# Side-chain swaps in a minibinder against a MarR family regulator

The target was a MarR family DNA-binding transcriptional regulator from Oscillospiraceae.

Target sequence: MELNDCINFELNSVQNAVFNYFKGKLSPYDVTPIQYALLKCLWTEDMQTPTQLAQTLHLDTSSITGILARLEKKELIERIYNQQDRRSIHVHLLESGVALQKPIEDAIMEANKEIITGIDPEDYKFFRSQLKIIEANAKSK

Starting binder: SEPESEEDKKARKELKKAIKEAVKEIKALLKGLEESELVEKAKQKIRSLENIYDFLDDEGLPDFASMRASVVRAIYEAESFAEAAIEAAEEAAQ

Folding the sequences together gives this model.
Amino acid sequence: MELNDCINFELNSVQNAVFNYFKGKLSPYDVTPIQYALLKCLWTEDMQTPTQLAQTLHLDTSSITGILARLEKKELIERIYNQQDRRSIHVHLLESGVALQKPIEDAIMEANKEIITGIDPEDYKFFRSQLKIIEANAKSK
Amino acid sequence: SEPESEEDKKARKELKKAIKEAVKEIKALLKGLEESELVEKAKQKIRSLENIYDFLDDEGLPDFASMRASVVRAIYEAESFAEAAIEAAEEAAQ
Repeated sequence: MELNDCINFELNSVQNAVFNYFKGKLSPYDVTPIQYALLKCLWTEDMQTPTQLAQTLHLDTSSITGILARLEKKELIERIYNQQDRRSIHVHLLESGVALQKPIEDAIMEANKEIITGIDPEDYKFFRSQLKIIEANAKSK
Repeated sequence: SEPESEEDKKARKELKKAIKEAVKEIKALLKGLEESELVEKAKQKIRSLENIYDFLDDEGLPDFASMRASVVRAIYEAESFAEAAIEAAEEAAQ
């Protein structure tokens, strides 16, 4: 079996290429892919807690705290504390973070269309279903 | 850590009332509509408003000018999505 015939190597190669492509699409906005994911959560539903965000993004508390600190330094979000319990935190979009929604979502939508150029839409739909089967098989074994 | 001013207490009450009234009105607009992307977007903005209400009701202390701007925007967006959903439902019924 050649290395390129190993599904693990092949998927990792594709993932690396796709990740770098999307990272490039986000760079004009000074936002990394994980920062985009957190902003997307807040664009969907503002004023979430770090615990809710960690749960949605499948990240631990330490990782979420670091991402929030970087987004706050960029003035895209702020952490708002309850005056009676400073451990009670809600994450709020600032105006600059709100303003990024439209251009970033448009760029991501276009990037998703571009990256499947040359693939028949029905073939892409089938491909996605096969990826779900592979994932399920990997988790069950 | 300054105590909440009388202006802040008034702003809290006004924002909570505005949210409660807007959410009630927008939910009424969505009543009876089939699920759609527009209905879901309106519901997302309603949840944002409900999160703000709960924060204020739990004596959270935001920058009230900033919070007021966020509330006004979220209400406008929720109303816009709800109105678009109604228009789409009316067009489908022709």

All structures and binding outcomes here are predictions, with no measurements behind them.

## Helices 2 and 3 of the binder

The first variant combined Q44->L and R47->N in binder helix 2 with M67->Y in helix 3. The starting design could not be placed reliably on the target, so the old residues had no assignable partners. Together the swaps were expected to hurt binding. The variant's placement was also uncertain, leaving no contacts to explain the result.

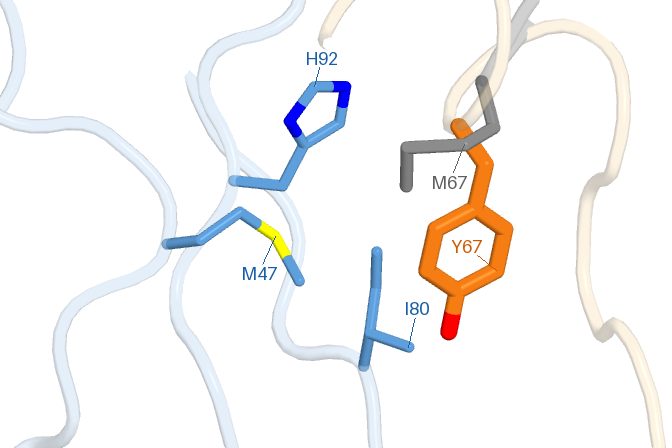
The M67->Y swap near target M47, I80 and H92, with the old side chain gray, the new one orange and target residues blue. Here and below, any dashes link polar atoms that lie close in one sampled model; a bond that most other predictions lack is treated as absent in the text.

With the start still the current lead, F55->P replaced a helix 2 aromatic whose partners were likewise unknown. It was predicted to diminish binding. No dependable pose emerged, but proline lacks the backbone NH that a helix needs and may have distorted this one.

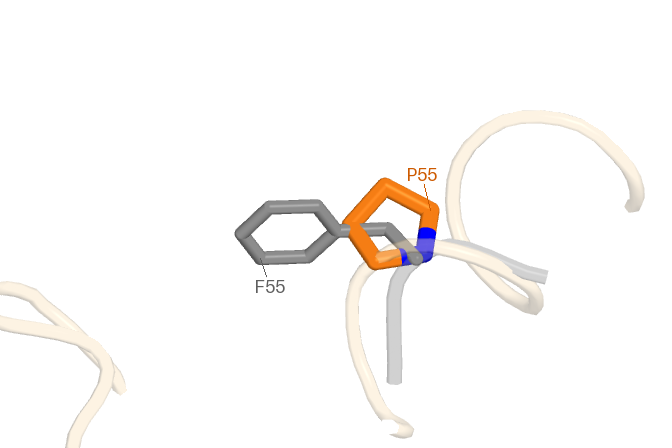
The F55->P swap, with the old binder laid onto the new pose and no target residue near enough to draw.

S48->N put a longer polar side chain at another helix 2 position without known contacts. This variant was expected to be a weaker binder. Its docking remained unresolved, so the cause was unclear.

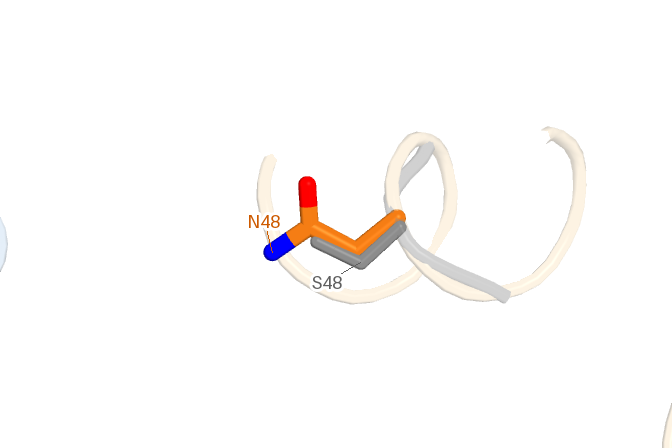
The S48->N swap, with the old binder superimposed on the new pose and no target residue within drawing range.

In helix 3, S66->R exchanged a small residue, again without an assignable partner, for a long cationic one. The swap was predicted to boost binding, and the variant became the current lead. The binder now had a defined pose, with R66 lying against target E78 and L94 and forming a salt bridge to E78. Arginine probably supplied an anchor, reaching a carboxylate on the target's strand while its aliphatic stem covered the leucine.

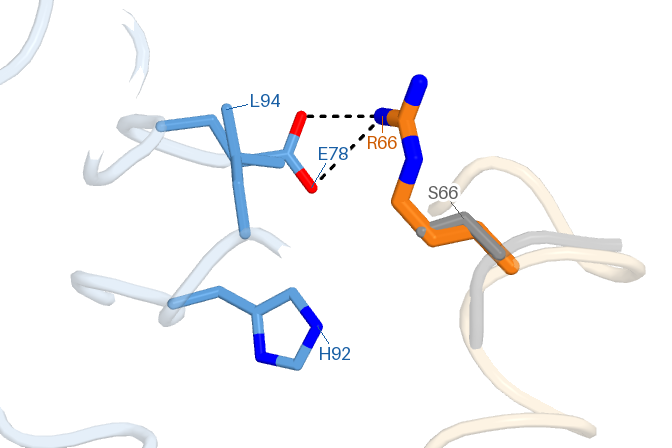
The S66->R swap beside target E78, H92 and L94.

## Around the target's loops

The next variant paired S48->T with P62->L. Binder S48 had rested against target D46 and hydrogen-bonded to its backbone, while P62, in the binder's loop, had grazed target I80. The pair was expected to hurt and was dropped. T48 and L62 kept the same contacts, which therefore did not explain the loss.

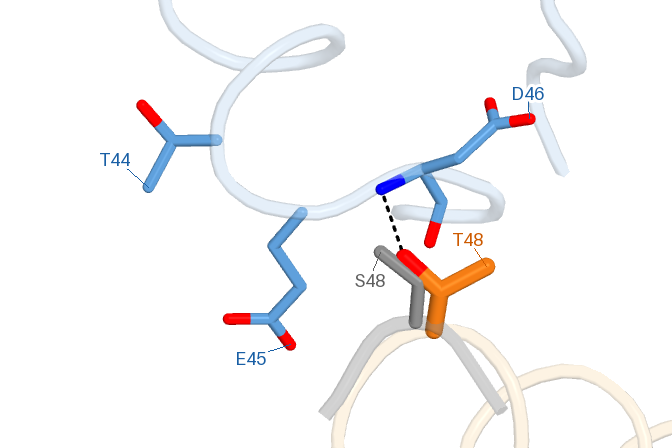
The S48->T swap beside target T44, E45 and D46.

R47->N, S70->D and R73->K came together. Binder R47 had formed a salt bridge with target E45. On helix 3, S70 had hydrogen-bonded to target H92, and R73 had paired with target E95 while leaning on V98. Predicted binding diminished sharply, and the pose became unreliable. Removing a positive charge and adding a negative one plausibly suited this acidic surface poorly, though no swap could be blamed individually.

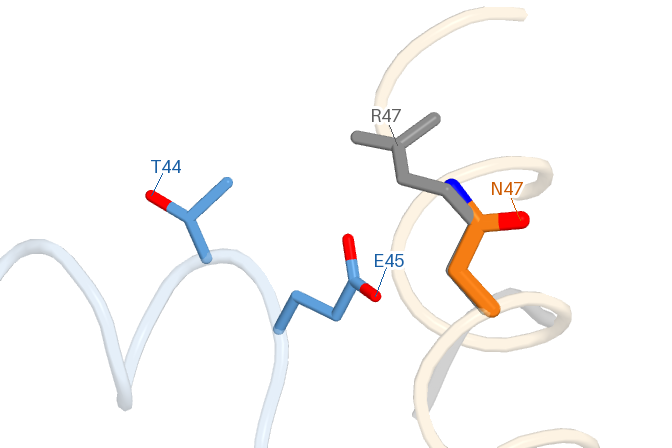
The R47->N swap near target T44 and E45.

L61->R and A74->Y changed a loop leucine that had lain against target Q83 and a helix 3 alanine with no consistent partner. This variant was expected to be a much stronger binder and took over as the current lead. Y74 packed against target D46 and hydrogen-bonded to it, R61 kept the contact with target Q83, and binder P62 settled onto target I80. The tyrosine's reach to a new partner offered a likely explanation, but the two swaps were not tested separately.

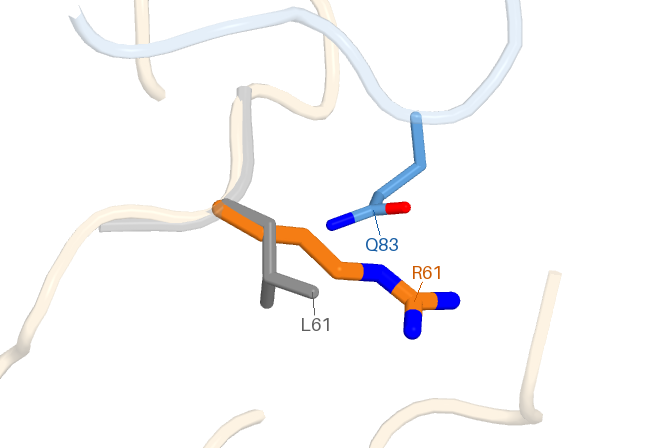
The L61->R swap beside target Q83.

Y74->F then removed just the hydroxyl from the tyrosine bonded to target D46. That was expected to hurt badly, and the binder could no longer be docked with confidence. The hydrogen bond probably mattered, yet an earlier lead had held a pose with alanine here. A bulky ring with nothing to offer the neighboring carboxylate may thus have been a liability in itself.

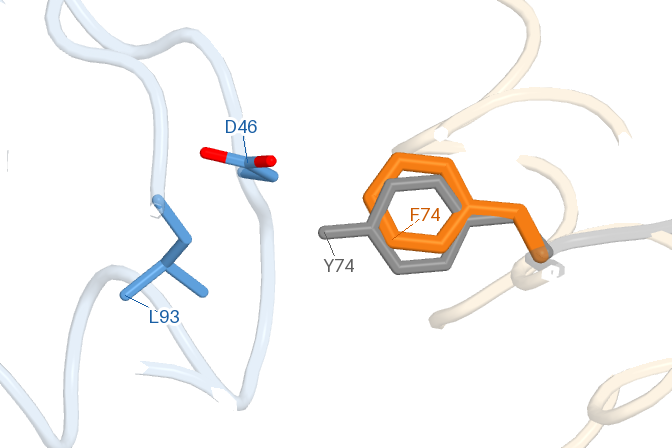
The Y74->F variant laid onto the earlier design's pose, with target D46 and L93.

S48->H with Y74->K altered two residues that hydrogen-bonded to target D46. The result was expected to be a far weaker binder, with no trustworthy pose. Histidine may have been too large for the serine's place against the target backbone, and a flexible lysine, despite its complementary charge, may have been a poor substitute for a rigid phenol.

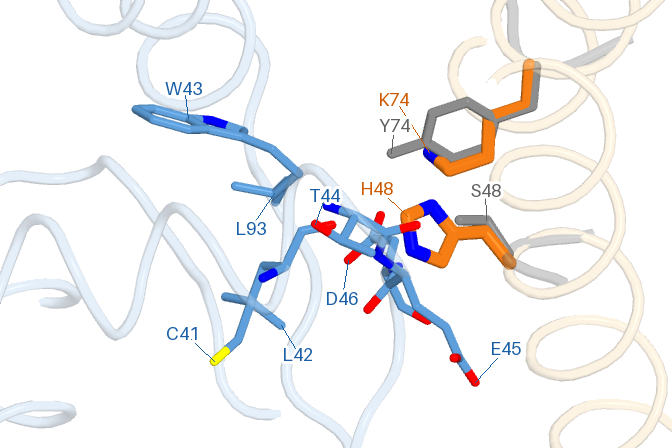
The S48->H and Y74->K variant laid onto the earlier design's pose, near target residues including W43, T44, E45, D46 and L93.

Another variant carried Q44->G, A69->K and F81->Y. Binder Q44 had packed against target T44, whereas A69 and F81 in helix 3 had no lasting contacts. The combination was expected to help, and all three swaps passed into the current lead. G44 only brushed target T44 and E45, K69 skimmed target E95, and binder Y81 still had no steady partner. These contacts explained little, although extra positive charge near the glutamate may have contributed.

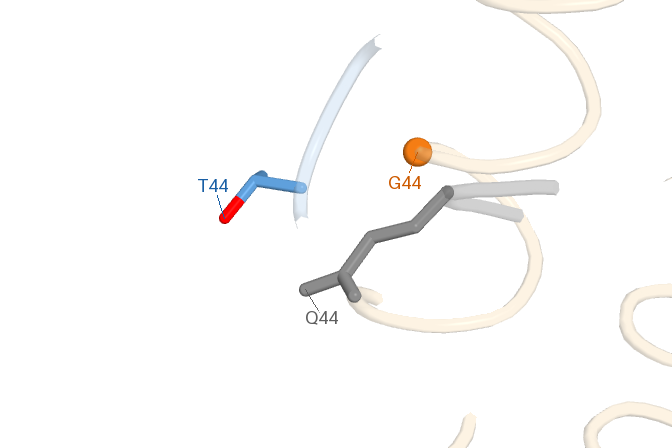
The binder's Q44->G swap beside target T44.

## The target's strands and the loop between them

R61->N and R66->H replaced two binder arginines. In the current lead, R61 both touched and hydrogen-bonded to target Q83, while R66 lay across target E78, H92 and L94 with its salt bridge intact. The swaps were predicted to diminish binding. N61 stayed against Q83 without the hydrogen bond, and H66 scarcely reached its neighbors. Loss of the salt bridge seemed the likelier cause, given the earlier effect of S66->R alone.

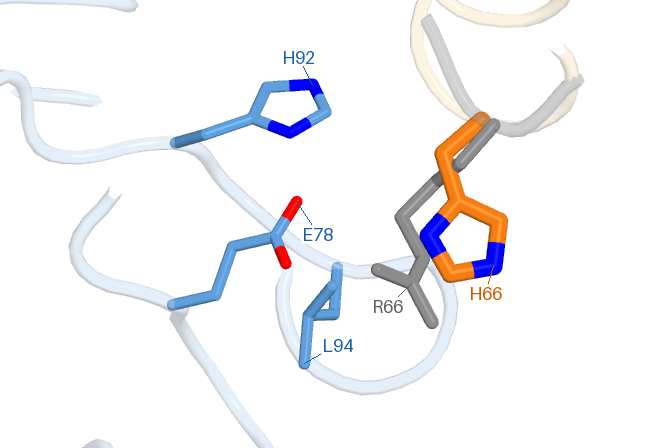
The R66->H swap beside target E78, H92 and L94.

R61->Q changed only the loop arginine that bonded to target Q83. Predicted binding was essentially unchanged, and the current lead kept arginine. Q61 made only glancing contact with target I80 and Q83, suggesting that the hydrogen bond was worth little.

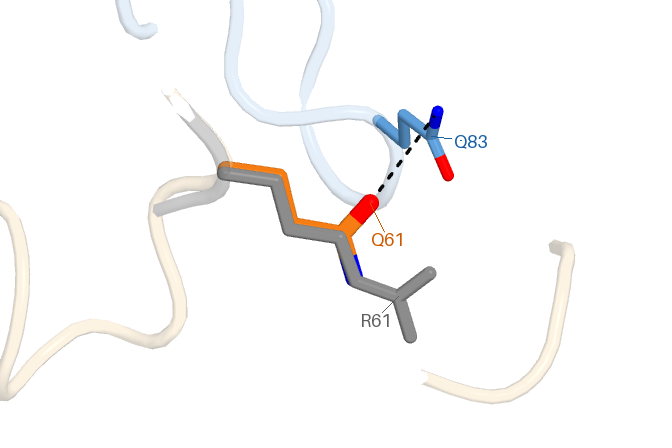
The R61->Q swap beside target Q83.

R61->M was next combined with K69->I and R73->K. Binder R61 had bonded to target Q83, K69 had just reached target E95, and R73 had rested on target V98, by now without its salt bridge. This set was expected to hurt. M61 still lay against Q83, but I69 had no stable partner and K73 hardly met V98. Since position 61 had tolerated glutamine, the helix 3 swaps were the more plausible culprits.

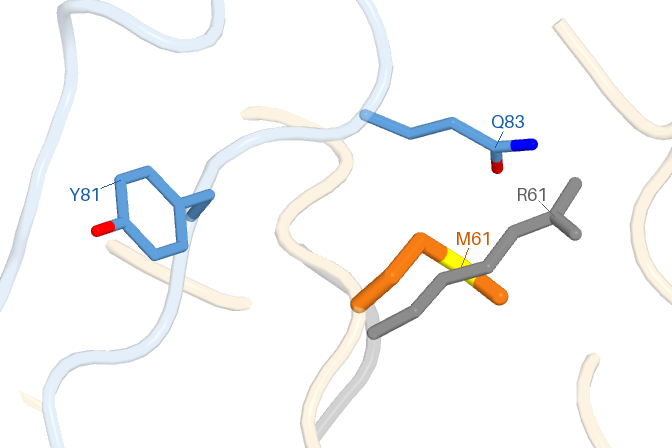
The R61->M swap near target Y81 and Q83.

M67->W enlarged a helix 3 residue nestled against target M47 and H92. It was predicted to diminish binding greatly. W67 kept both partners and added target I80, but contacts vanished elsewhere: binder I52 left target M47, binder F55 left target H90, and binder R61 left target Q83. The rigid indole probably propped the surfaces apart where a flexible methionine had let them close.

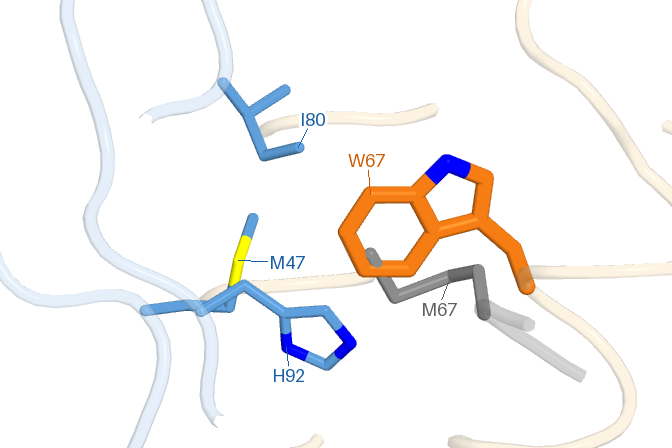
The M67->W swap among target M47, I80 and H92.

## The binder's loop and its flanking helices

G44->S, S48->R and N51->I all fell in helix 2. Binder G44 had lightly touched target T44 and E45, and both S48 and N51 had hydrogen-bonded to the backbone of target D46. N51 had also bonded to target E45 and packed against M47. A much weaker binder was expected, and its placement became uncertain. Isoleucine could not make the asparagine's side-chain hydrogen bonds, and arginine may have crowded the target loop. Every variant that replaced S48 had fared worse, consistent with a tight site, though most carried other swaps.

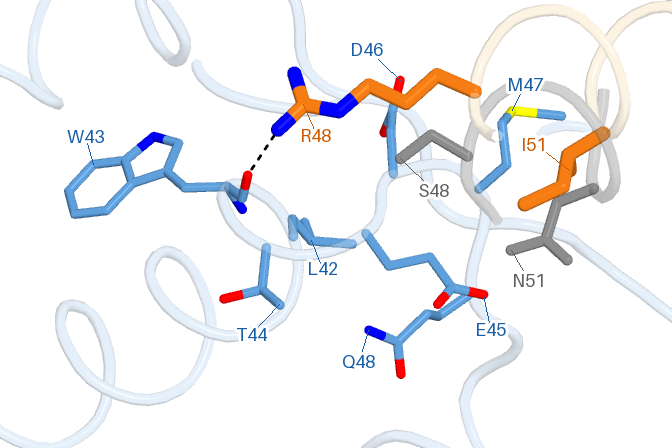
The S48->R and N51->I swaps along target residues L42 to Q48.

P62->I replaced the loop proline, which in the current lead only grazed target I80. The swap was expected to hurt, even though I62 packed more fully against I80. The contacts did not account for this; perhaps proline's constrained backbone helped shape the loop, which would also fit the earlier variant containing P62->L.

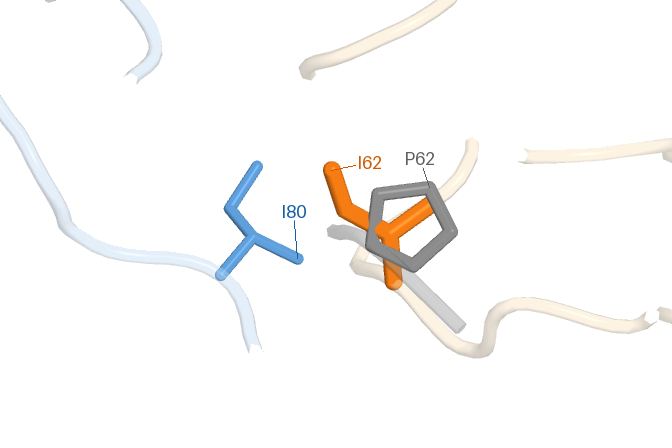
The P62->I swap beside target I80.

E59->N, R73->L and Y74->I changed a loop glutamate that lay against target Q84, the arginine on target V98 and the tyrosine bonded to target D46. They were predicted to diminish binding severely, and no credible pose remained. Losing the tyrosine could have been enough, as Y74->F suggested, so the cost of the other two swaps stayed unknown.

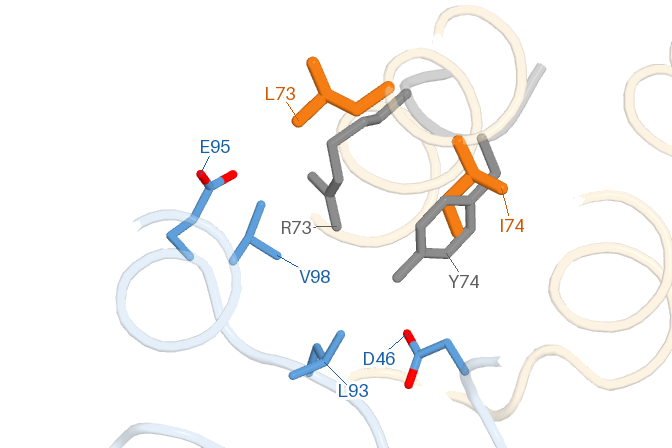
The Y74->I and R73->L swaps, with the variant laid onto the earlier design's pose near target D46, L93, E95 and V98.

## The interface as a whole

The best design carried Q44->G, L61->R, S66->R, A69->K, A74->Y and F81->Y. It was expected to be a far stronger binder than the start, and its interface was modelled with confidence.

Final binder: SEPESEEDKKARKELKKAIKEAVKEIKALLKGLEESELVEKAKGKIRSLENIYDFLDDEGRPDFARMRKSVVRYIYEAESYAEAAIEAAEEAAQ

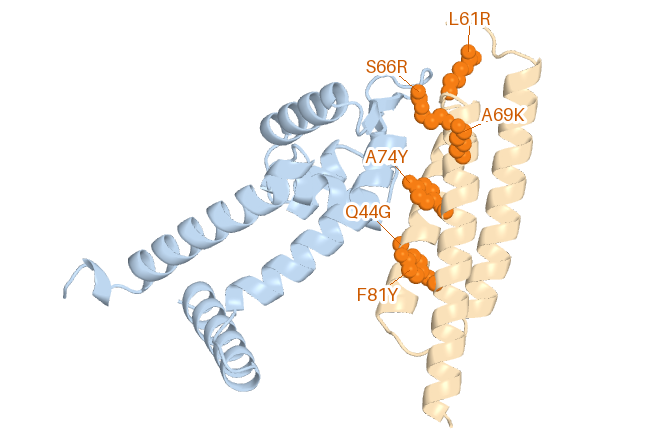
The final complex, with the target pale blue, the binder pale orange and side chains that differ from the start as orange spheres.

The predictions favored a binder that met the target's acidic E45 and D46 loop with well-placed hydrogen-bond donors: a small serine at 48, asparagine at 51 and, most clearly, tyrosine at 74. Binder R47 added a salt bridge to target E45, and binder K45 bonded to the backbone of target W43. On the target's strands, the favored anchor was arginine at binder position 66, paired with target E78, with binder S70 bonding to target H92 nearby.

Between these polar sites, binder I52, F55 and M67 gathered around target M47, with methionine much preferred to tryptophan at 67. Toward the edges, binder D58 bonded to target N82, and binder E59 and R73 rested on target Q84 and V98, respectively. Position 61 accepted glutamine about as well as arginine, while 62 did best as proline.

The predictions argued against enlarging binder residues 48 or 67, removing the hydroxyl at 74 and putting proline at 55 in helix 2. Less directly, they also disfavored giving up positive charge opposite the target's glutamates.